Nanobody variants against a Rieske domain-containing protein

The target is a Rieske domain-containing protein: MSDTAADGGWVPTLPVEEIDSEFPSMVTADGVEMVLCRSDGGFFALGNICSHAYARLSDGHTEGNQVFCPIHMGSFDIRTGEAIASPCYEPIATYPTRVDGGIVFVCPVANPPKS

Our starting nanobody, numbered sequentially along its chain, is: QVQLQESGGGLVQAGGSLRLSCAKSGRTDGLLSSGWFRQAPGKEREFVAAIERFFGETNYADSVKGRFTILRDKGMNTAYLQMNSLEPEDTAVYYCAARVYLERRGKAKIFWGQGTQVTVSS

A model of the two together, with the target as the first chain:
Amino acid sequence: MSDTAADGGWVPTLPVEEIDSEFPSMVTADGVEMVLCRSDGGFFALGNICSHAYARLSDGHTEGNQVFCPIHMGSFDIRTGEAIASPCYEPIATYPTRVDGGIVFVCPVANPPKS
Amino acid sequence: QVQLQESGGGLVQAGGSLRLSCAKSGRTDGLLSSGWFRQAPGKEREFVAAIERFFGETNYADSVKGRFTILRDKGMNTAYLQMNSLEPEDTAVYYCAARVYLERRGKAKIFWGQGTQVTVSS
């Protein structure tokens, strides 16, 4: 069964050059608001709303493989969406990414939850 | 540019207590919260405790609840971590953290001190 999004399920977002390794970007694909993070392991898309509080993760920062909530010291693993630092306890969704022609594409259908 | 200076680390016997201090100086006008993280050898840096500037709400890692207390001077740029009933598993480098609003970017960022060693001997 194919992806549900147009053009094979992949939505273009930003050139790789516009995605900072410290300050993540907000992107929207098919109405899904995401935070797009850059790390040594590539590009990662997560739901943009912190599960602890209604705050945009794109207003925070990334360090290593964690994105930090702008209103608390809570954080999530950018690779898995798992909550790492309190007061975040609930995971957030992650979304597939790929790079093609120097552009990051996302699929707005969330990855299956771990376990 | 905020500057963080930790003090109070050292060697303590299991069951003992230590108090860590973190003085914040330089550009502190965007300070939102203060906190502590720690890193044991071979492990990732992990959250310990945080205190919010405006309402004083505190949050703790489950592993330290009931043993550690974060405090700060109201209106002043000093945070404290009172660590009681210390266990060998608490051995780590403890980093002071400051979450600061960066008005020019419209983003919040965590700044780190250089760390202070806490060693808990059995």

Every structure and change in binding here is a computed prediction, unconfirmed by measurement.

1. We begin with K109M in the binder's CDR3. The lysine lies against target E22, F23 and H61 and forms a salt bridge with E22. Under this replacement, predicted affinity moves sharply downward, and no reliable pose emerges. Methionine keeps a long side chain but has no charge, so the lost salt bridge is the likely cause.

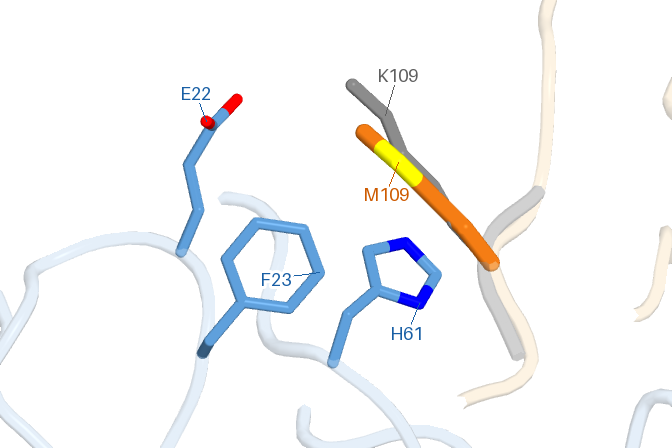
K109M beside target E22, F23 and H61, with the old side chain gray, the new one orange and target residues blue. Only one of the repeated predictions is pictured each time, with dashes for its possible hydrogen bonds; a bond that most other predictions lack is treated as absent in the text.

2. Next is S33A+R99S+A108G. Binder S33 grazes target M73, R99 spans P70 through M73 and hydrogen-bonds to the P70 and I71 backbone, and A108 touches P70 and pairs backbones with D59. Together the replacements yield a tighter predicted binder, our new baseline. A33 and S99 rest on M73, S99 keeps the P70 bond, and G108 adds a backbone bond to target H61. Binder W112 shifts its packing from E63 to F68. Smaller side chains may let CDR3 settle closer.

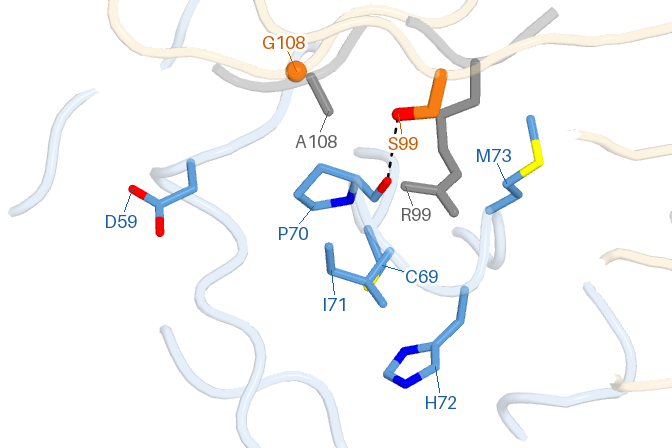
R99S and A108G with target D59 and C69 through M73.

3. In E52D+R105V+G108Y, binder E52 initially skims target I71, R105 touches F23, and G108 bonds to the D59 and H61 backbone. The prediction places this variant about level with the baseline, which we keep. D52 and V105 make the same contacts as before. Y108 gains P70 but loses the H61 bond, and binder A33 leaves M73, so gains and losses may cancel.

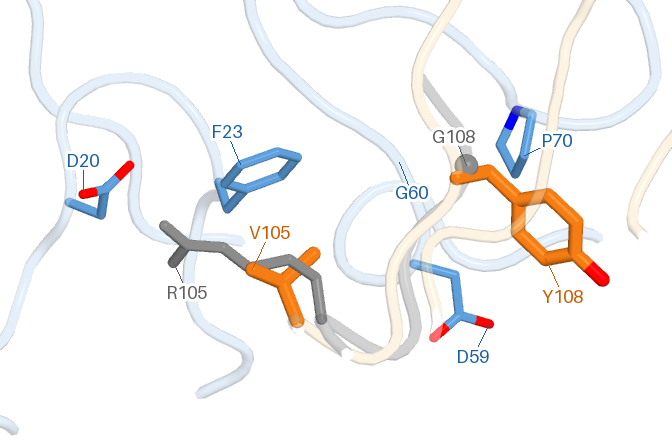
G108Y and R105V near target F23, D59 and P70.

4. A33S restores serine in CDR1, where the binder's alanine rests on target M73. It likely makes the binder neither tighter nor looser, and the baseline stands. Serine touches M73 too and hydrogen-bonds to the I71 backbone, perhaps just repaying the cost of taking its hydroxyl out of water.

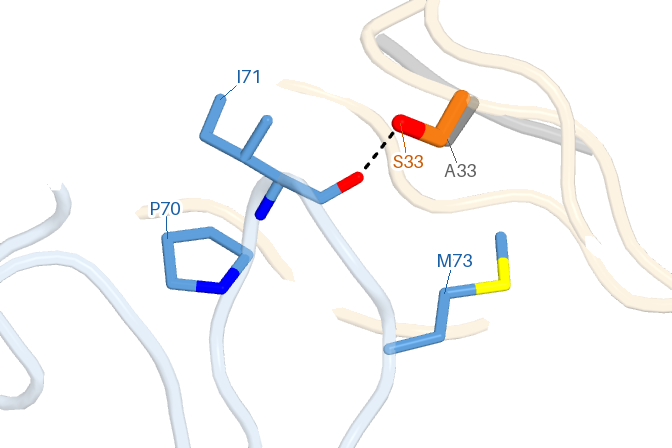
A33S beside target P70, I71 and M73.

5. Now take L32I+A33S+N59W+R105V. Binder L32 brushes target P70, while A33 touches M73, N59 touches P87 and R105 touches F23. Modelled affinity moves upward, and all four enter the baseline. I32 packs against P70 and I71, S33 adds its I71 bond, V105 keeps F23, and W59 spreads across H52, I71, H72 and P87. The broad tryptophan ring and the isoleucine plausibly bury more surface, though neither is tested alone.

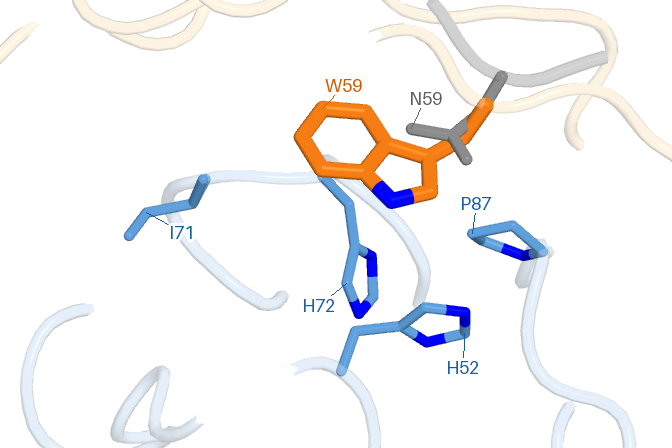
N59W among target H52, I71, H72 and P87.

6. S99L+V105W+I110Y alters CDR3, where S99 bonds to target P70 and touches M73, V105 meets F23, and I110 sits against H61, F68 and M73. Applied to this binder, it yields a far looser predicted complex, with no dependable pose. All three side chains grow, so crowding is a reasonable guess.

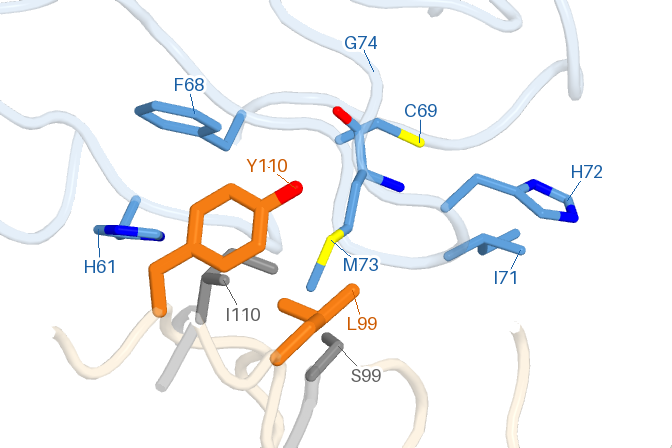
I110Y and S99L near target H61, F68, I71 and M73.

7. Consider I32T+S33A+A97P+I110K. Binder I32 covers target P70 and I71, S33 meets I71 and M73, A97 grazes M73, and I110 contacts H61, F68 and M73. Computed scoring places the variant far below the baseline, and its position on the target is uncertain. Lysine may put charge into a largely nonpolar site, and proline may distort the base of CDR3.

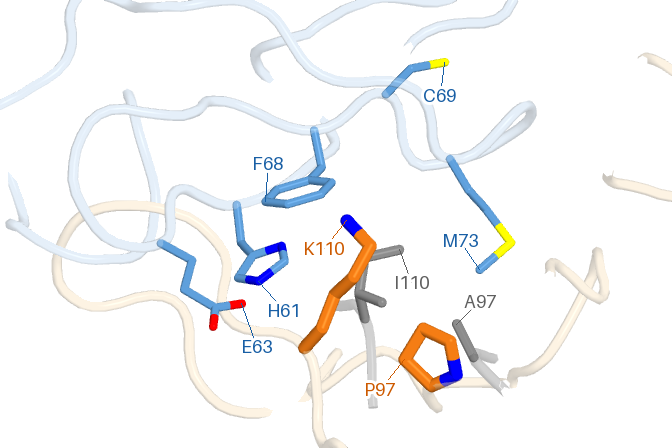
I110K and A97P, laid onto the earlier design's pose, near target H61, E63, F68 and M73.

8. S99R returns the starting arginine in place of the binder serine that bonds to target P70 and touches M73. This likely makes the binder much looser, and no convincing pose appears. Arginine fits here in the starting design, so context seems to matter: the newer I32 and W59, which contact the same target loop, may leave it too little room.

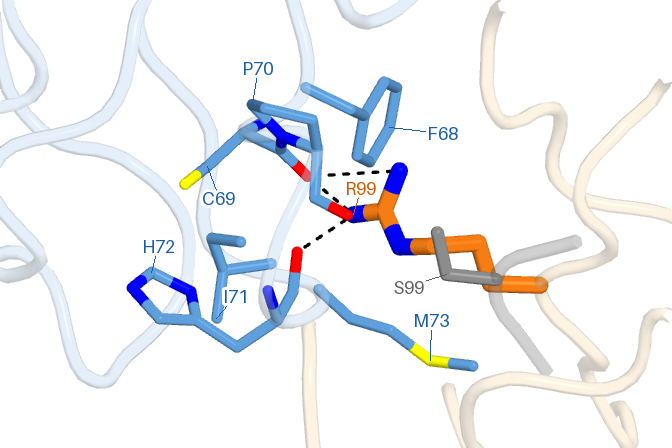
S99R beside target F68 through M73.

9. In G35Y+E52Y+L102T+K107L, binder G35 and E52 start with only slight contact to target M73 and I71, respectively. L102 touches F23, and K107 lies along F23 and D59 while bonding to the P24 and S58 backbone. Expected affinity drops steeply, leaving no trustworthy pose. Leucine cannot make the lysine's hydrogen bonds, and the tyrosines may be too bulky, but we cannot separate these effects.

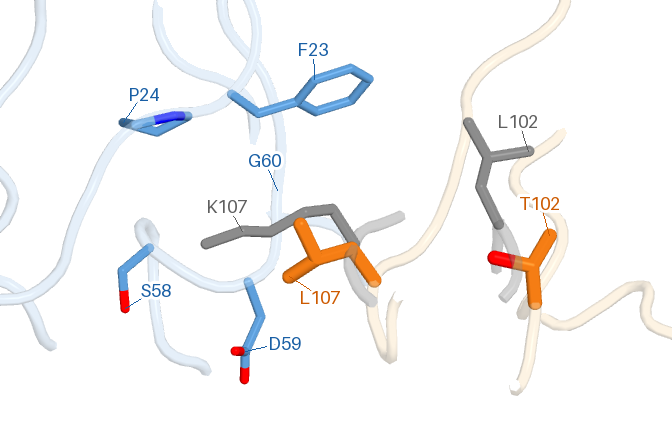
K107L and L102T, laid onto the earlier design's pose, near target F23, P24, S58 and D59.

10. We turn to S34R+G35A+S99T+V105L. Binder S34 and G35 skim target M73, S99 touches it and bonds to P70, and V105 meets F23. The set yields a much looser binder in the model. R34 still skims M73, A35 packs against it, and L105 keeps F23. T99 touches P70 without the hydrogen bond. Elsewhere, binder E52 and A97 gain packing while S33, L102 and K109 lose some, suggesting that added bulk shifts the fit.

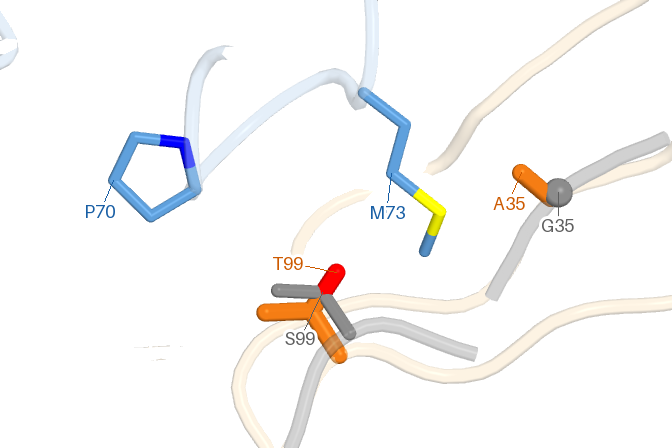
S99T and G35A with target P70 and M73.

11. G108A adds a methyl group where the binder's backbone bonds to target D59. The prediction puts it roughly level with the baseline, so glycine stays. Alanine keeps the bond and reaches P70, and binder A50 gains H72, but binder I32 loses P70 and L102 loses F23. This looks like an even trade.

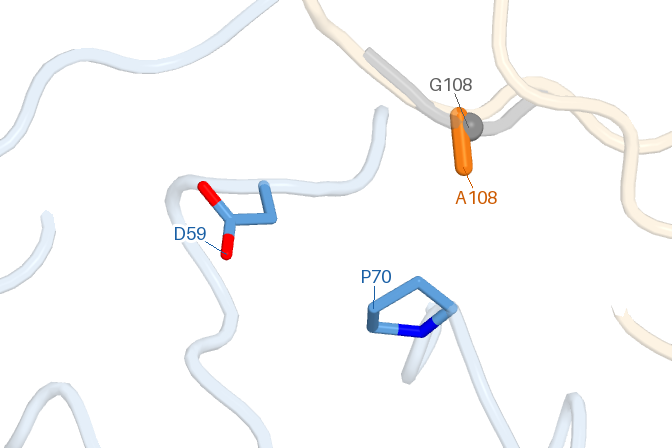
G108A beside target D59 and P70.

12. I110V shortens the binder side chain that rests on target H61, F68 and M73. It likely makes the binder tighter, and we carry it into the baseline. Valine touches the same residues, so the contacts do not explain the gain. Perhaps the smaller nonpolar group fits with less strain.

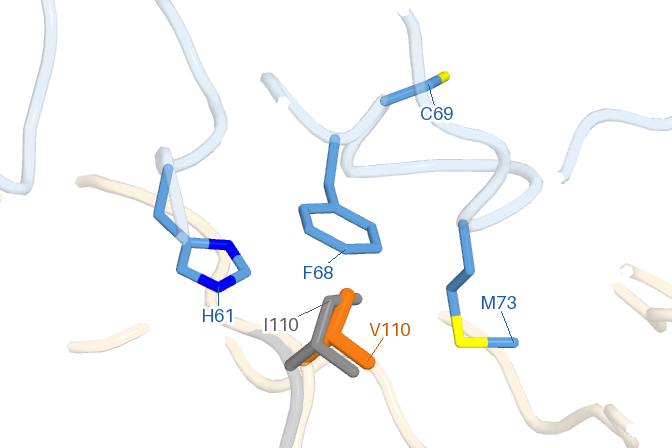
I110V against target H61, F68 and M73.

13. Next comes S33E+W59M+A97L+R104H. Binder S33 bonds to target I71 and, like A97, touches M73. W59 covers H52, I71, H72 and P87, while R104 has no lasting partner. Predicted affinity moves far downward. E33 bonds to H72 and the M73 backbone, L97 keeps M73, and H104 stays free. Neither E33 nor M59 holds target I71, which may contribute, as may burying the glutamate's charge.

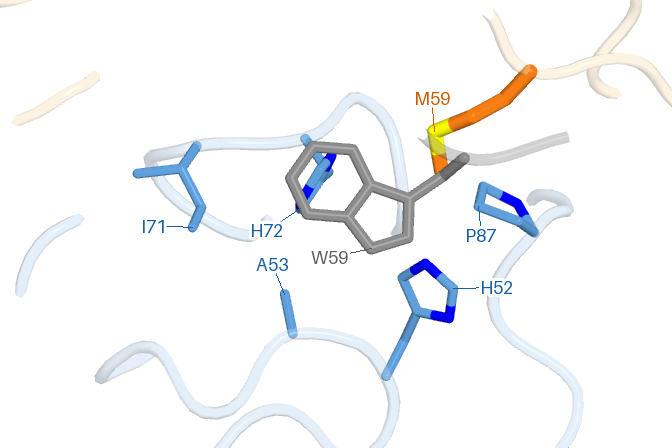
W59M among target H52, I71, H72 and P87.

14. With I32V+S34R+S99D+L102N, we change binder I32 on target P70 and I71, S34 at the edge of M73, S99 on P70 and M73, and L102 on F23. This yields a far looser predicted binder without a settled pose. One possible cause is aspartate's negative charge facing backbone carbonyls, although the other replacements could matter as much.

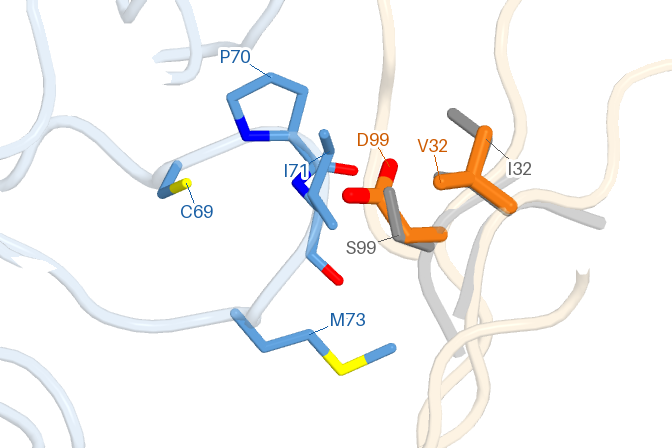
S99D and I32V near target P70, I71 and M73.

15. K109F puts an aromatic ring in place of the binder lysine that touches target F23 and H61 and pairs with E22. Computed scoring places it far below the baseline, with no reliable pose. Both methionine and phenylalanine fare badly here, which suggests that nonpolar packing cannot substitute for the salt bridge.

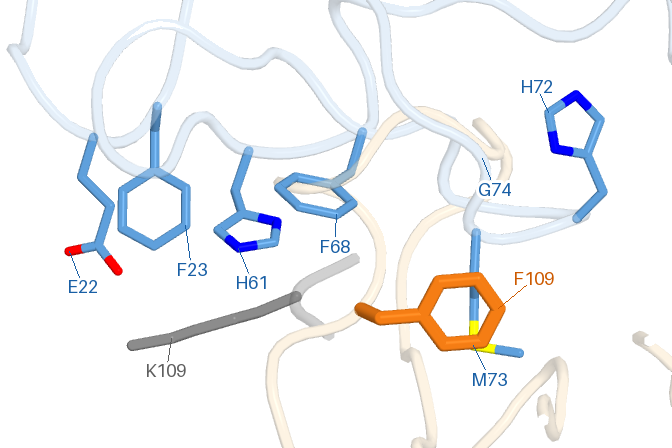
K109F, laid onto the earlier design's pose, near target E22, F23 and H61.

16. In W59N+S99Q+V105R, binder W59 starts across target H52, I71, H72 and P87, S99 on P70 and M73, and V105 on F23. The variant is likely a much looser binder. Q99 bonds to the backbone of C69, P70, H72 and M73, and R105 keeps F23, but N59 retains only P87. Binder F37, F47 and V110 also lose packing. The added hydrogen bonds apparently cannot make up for the lost surface.

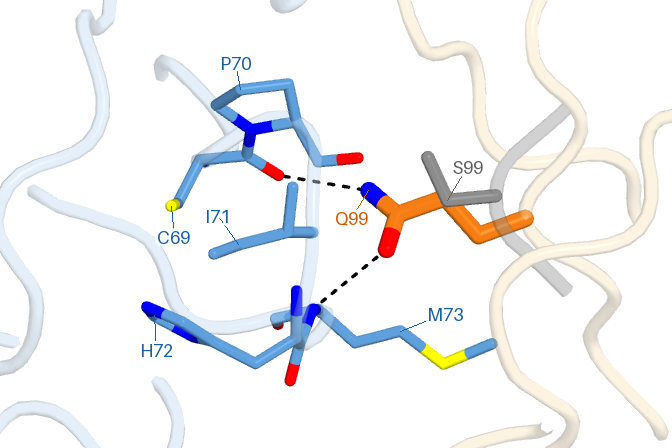
S99Q beside target C69 through M73.

17. K107G removes the binder side chain that lies along target F23 and D59 and bonds to the P24 and S58 backbone. Under this replacement, modelled affinity moves downward. Glycine only brushes D59, so the loss probably reflects the missing packing and hydrogen bonds, and perhaps a more flexible loop.

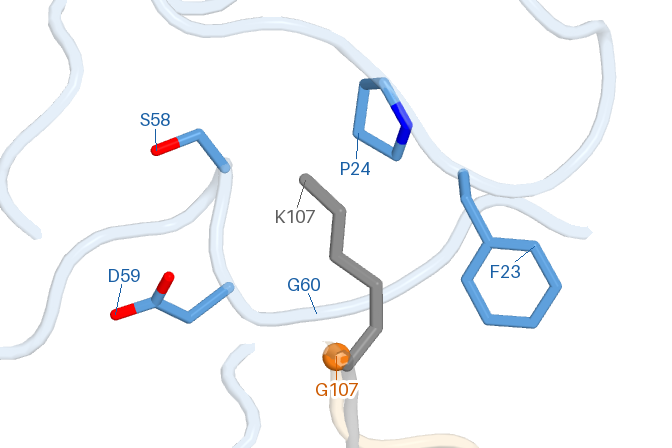
K107G with target F23, P24, S58 and D59.

18. Now consider I32L+G108L+V110I. Binder I32 touches target P70 and I71, G108 bonds to D59, and V110 meets H61, F68 and M73. The combination yields a much looser predicted binder. L32 loses P70, L108 gains it while keeping its bond, and I110 retains valine's partners. Binder S33 and S99 leave M73, and F37 leaves A85. Undoing I110V probably contributes. Bulk at 108 is a doubtful explanation alone, since variant 3 tolerates tyrosine there.

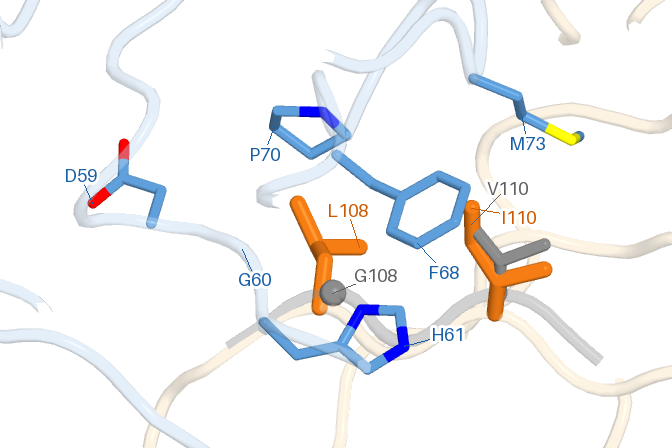
V110I and G108L near target D59, H61, F68, P70 and M73.

19. A50P replaces a CDR2 alanine that rests on target H72. The prediction ranks it far below the baseline. Proline makes no stable target contact, binder S33 loses M73, and W59 loses I71. Because proline restricts the backbone and lacks an amide hydrogen, it may disturb the strand that helps position these neighbours.

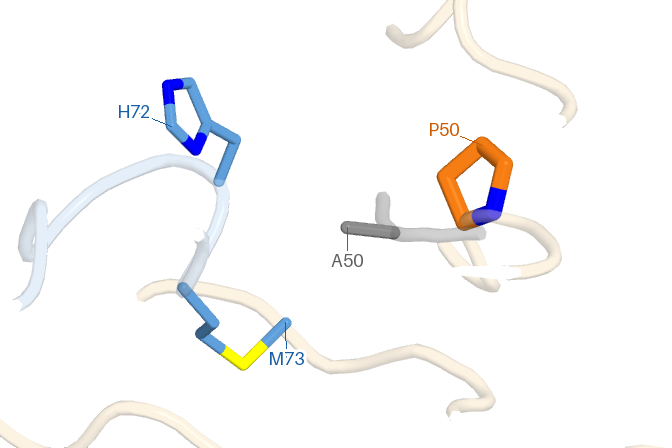
A50P beside target H72 and M73.

The best design is variant 12, which carries L32I+N59W+R99S+R105V+A108G+I110V and is predicted to bind far better than the start: QVQLQESGGGLVQAGGSLRLSCAKSGRTDGLISSGWFRQAPGKEREFVAAIERFFGETWYADSVKGRFTILRDKGMNTAYLQMNSLEPEDTAVYYCAASVYLERVGKGKVFWGQGTQVTVSS

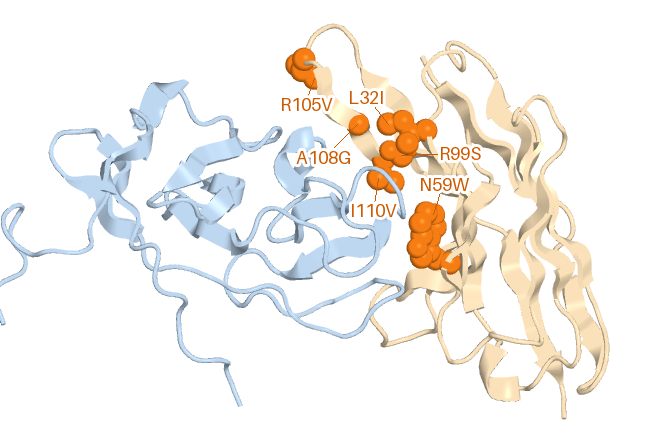
The whole final complex, with the target pale blue, the binder pale orange and side chains that differ from the start as orange spheres.

So what does this target want from a binder? Around target P70 through M73, the predictions favor close packing with little crowding: isoleucine at binder position 32, serine or alanine at 33, serine at 99, and a broad tryptophan at 59 that also reaches target H52 and P87. The support for I32 and W59 comes only from combined replacements. Against target H61, F68 and M73, a compact nonpolar residue suits position 110, with valine ahead of isoleucine.

Near target F23, the predictions favor keeping both binder lysines, K109 for its salt bridge to E22 and K107 for its packing and bonds to the target backbone. Binder framework residues F37, F47, D62 and W112 also make contact but remain untested. Positions 105 and 108 appear more permissive, with 108 bonding through its backbone.

The changes to avoid, by these predictions, are removing either lysine, placing proline at 50, and returning arginine to 99 in the remodelled interface. Other large or charged residues at 99 and 110 also look risky, although they appear only alongside other replacements.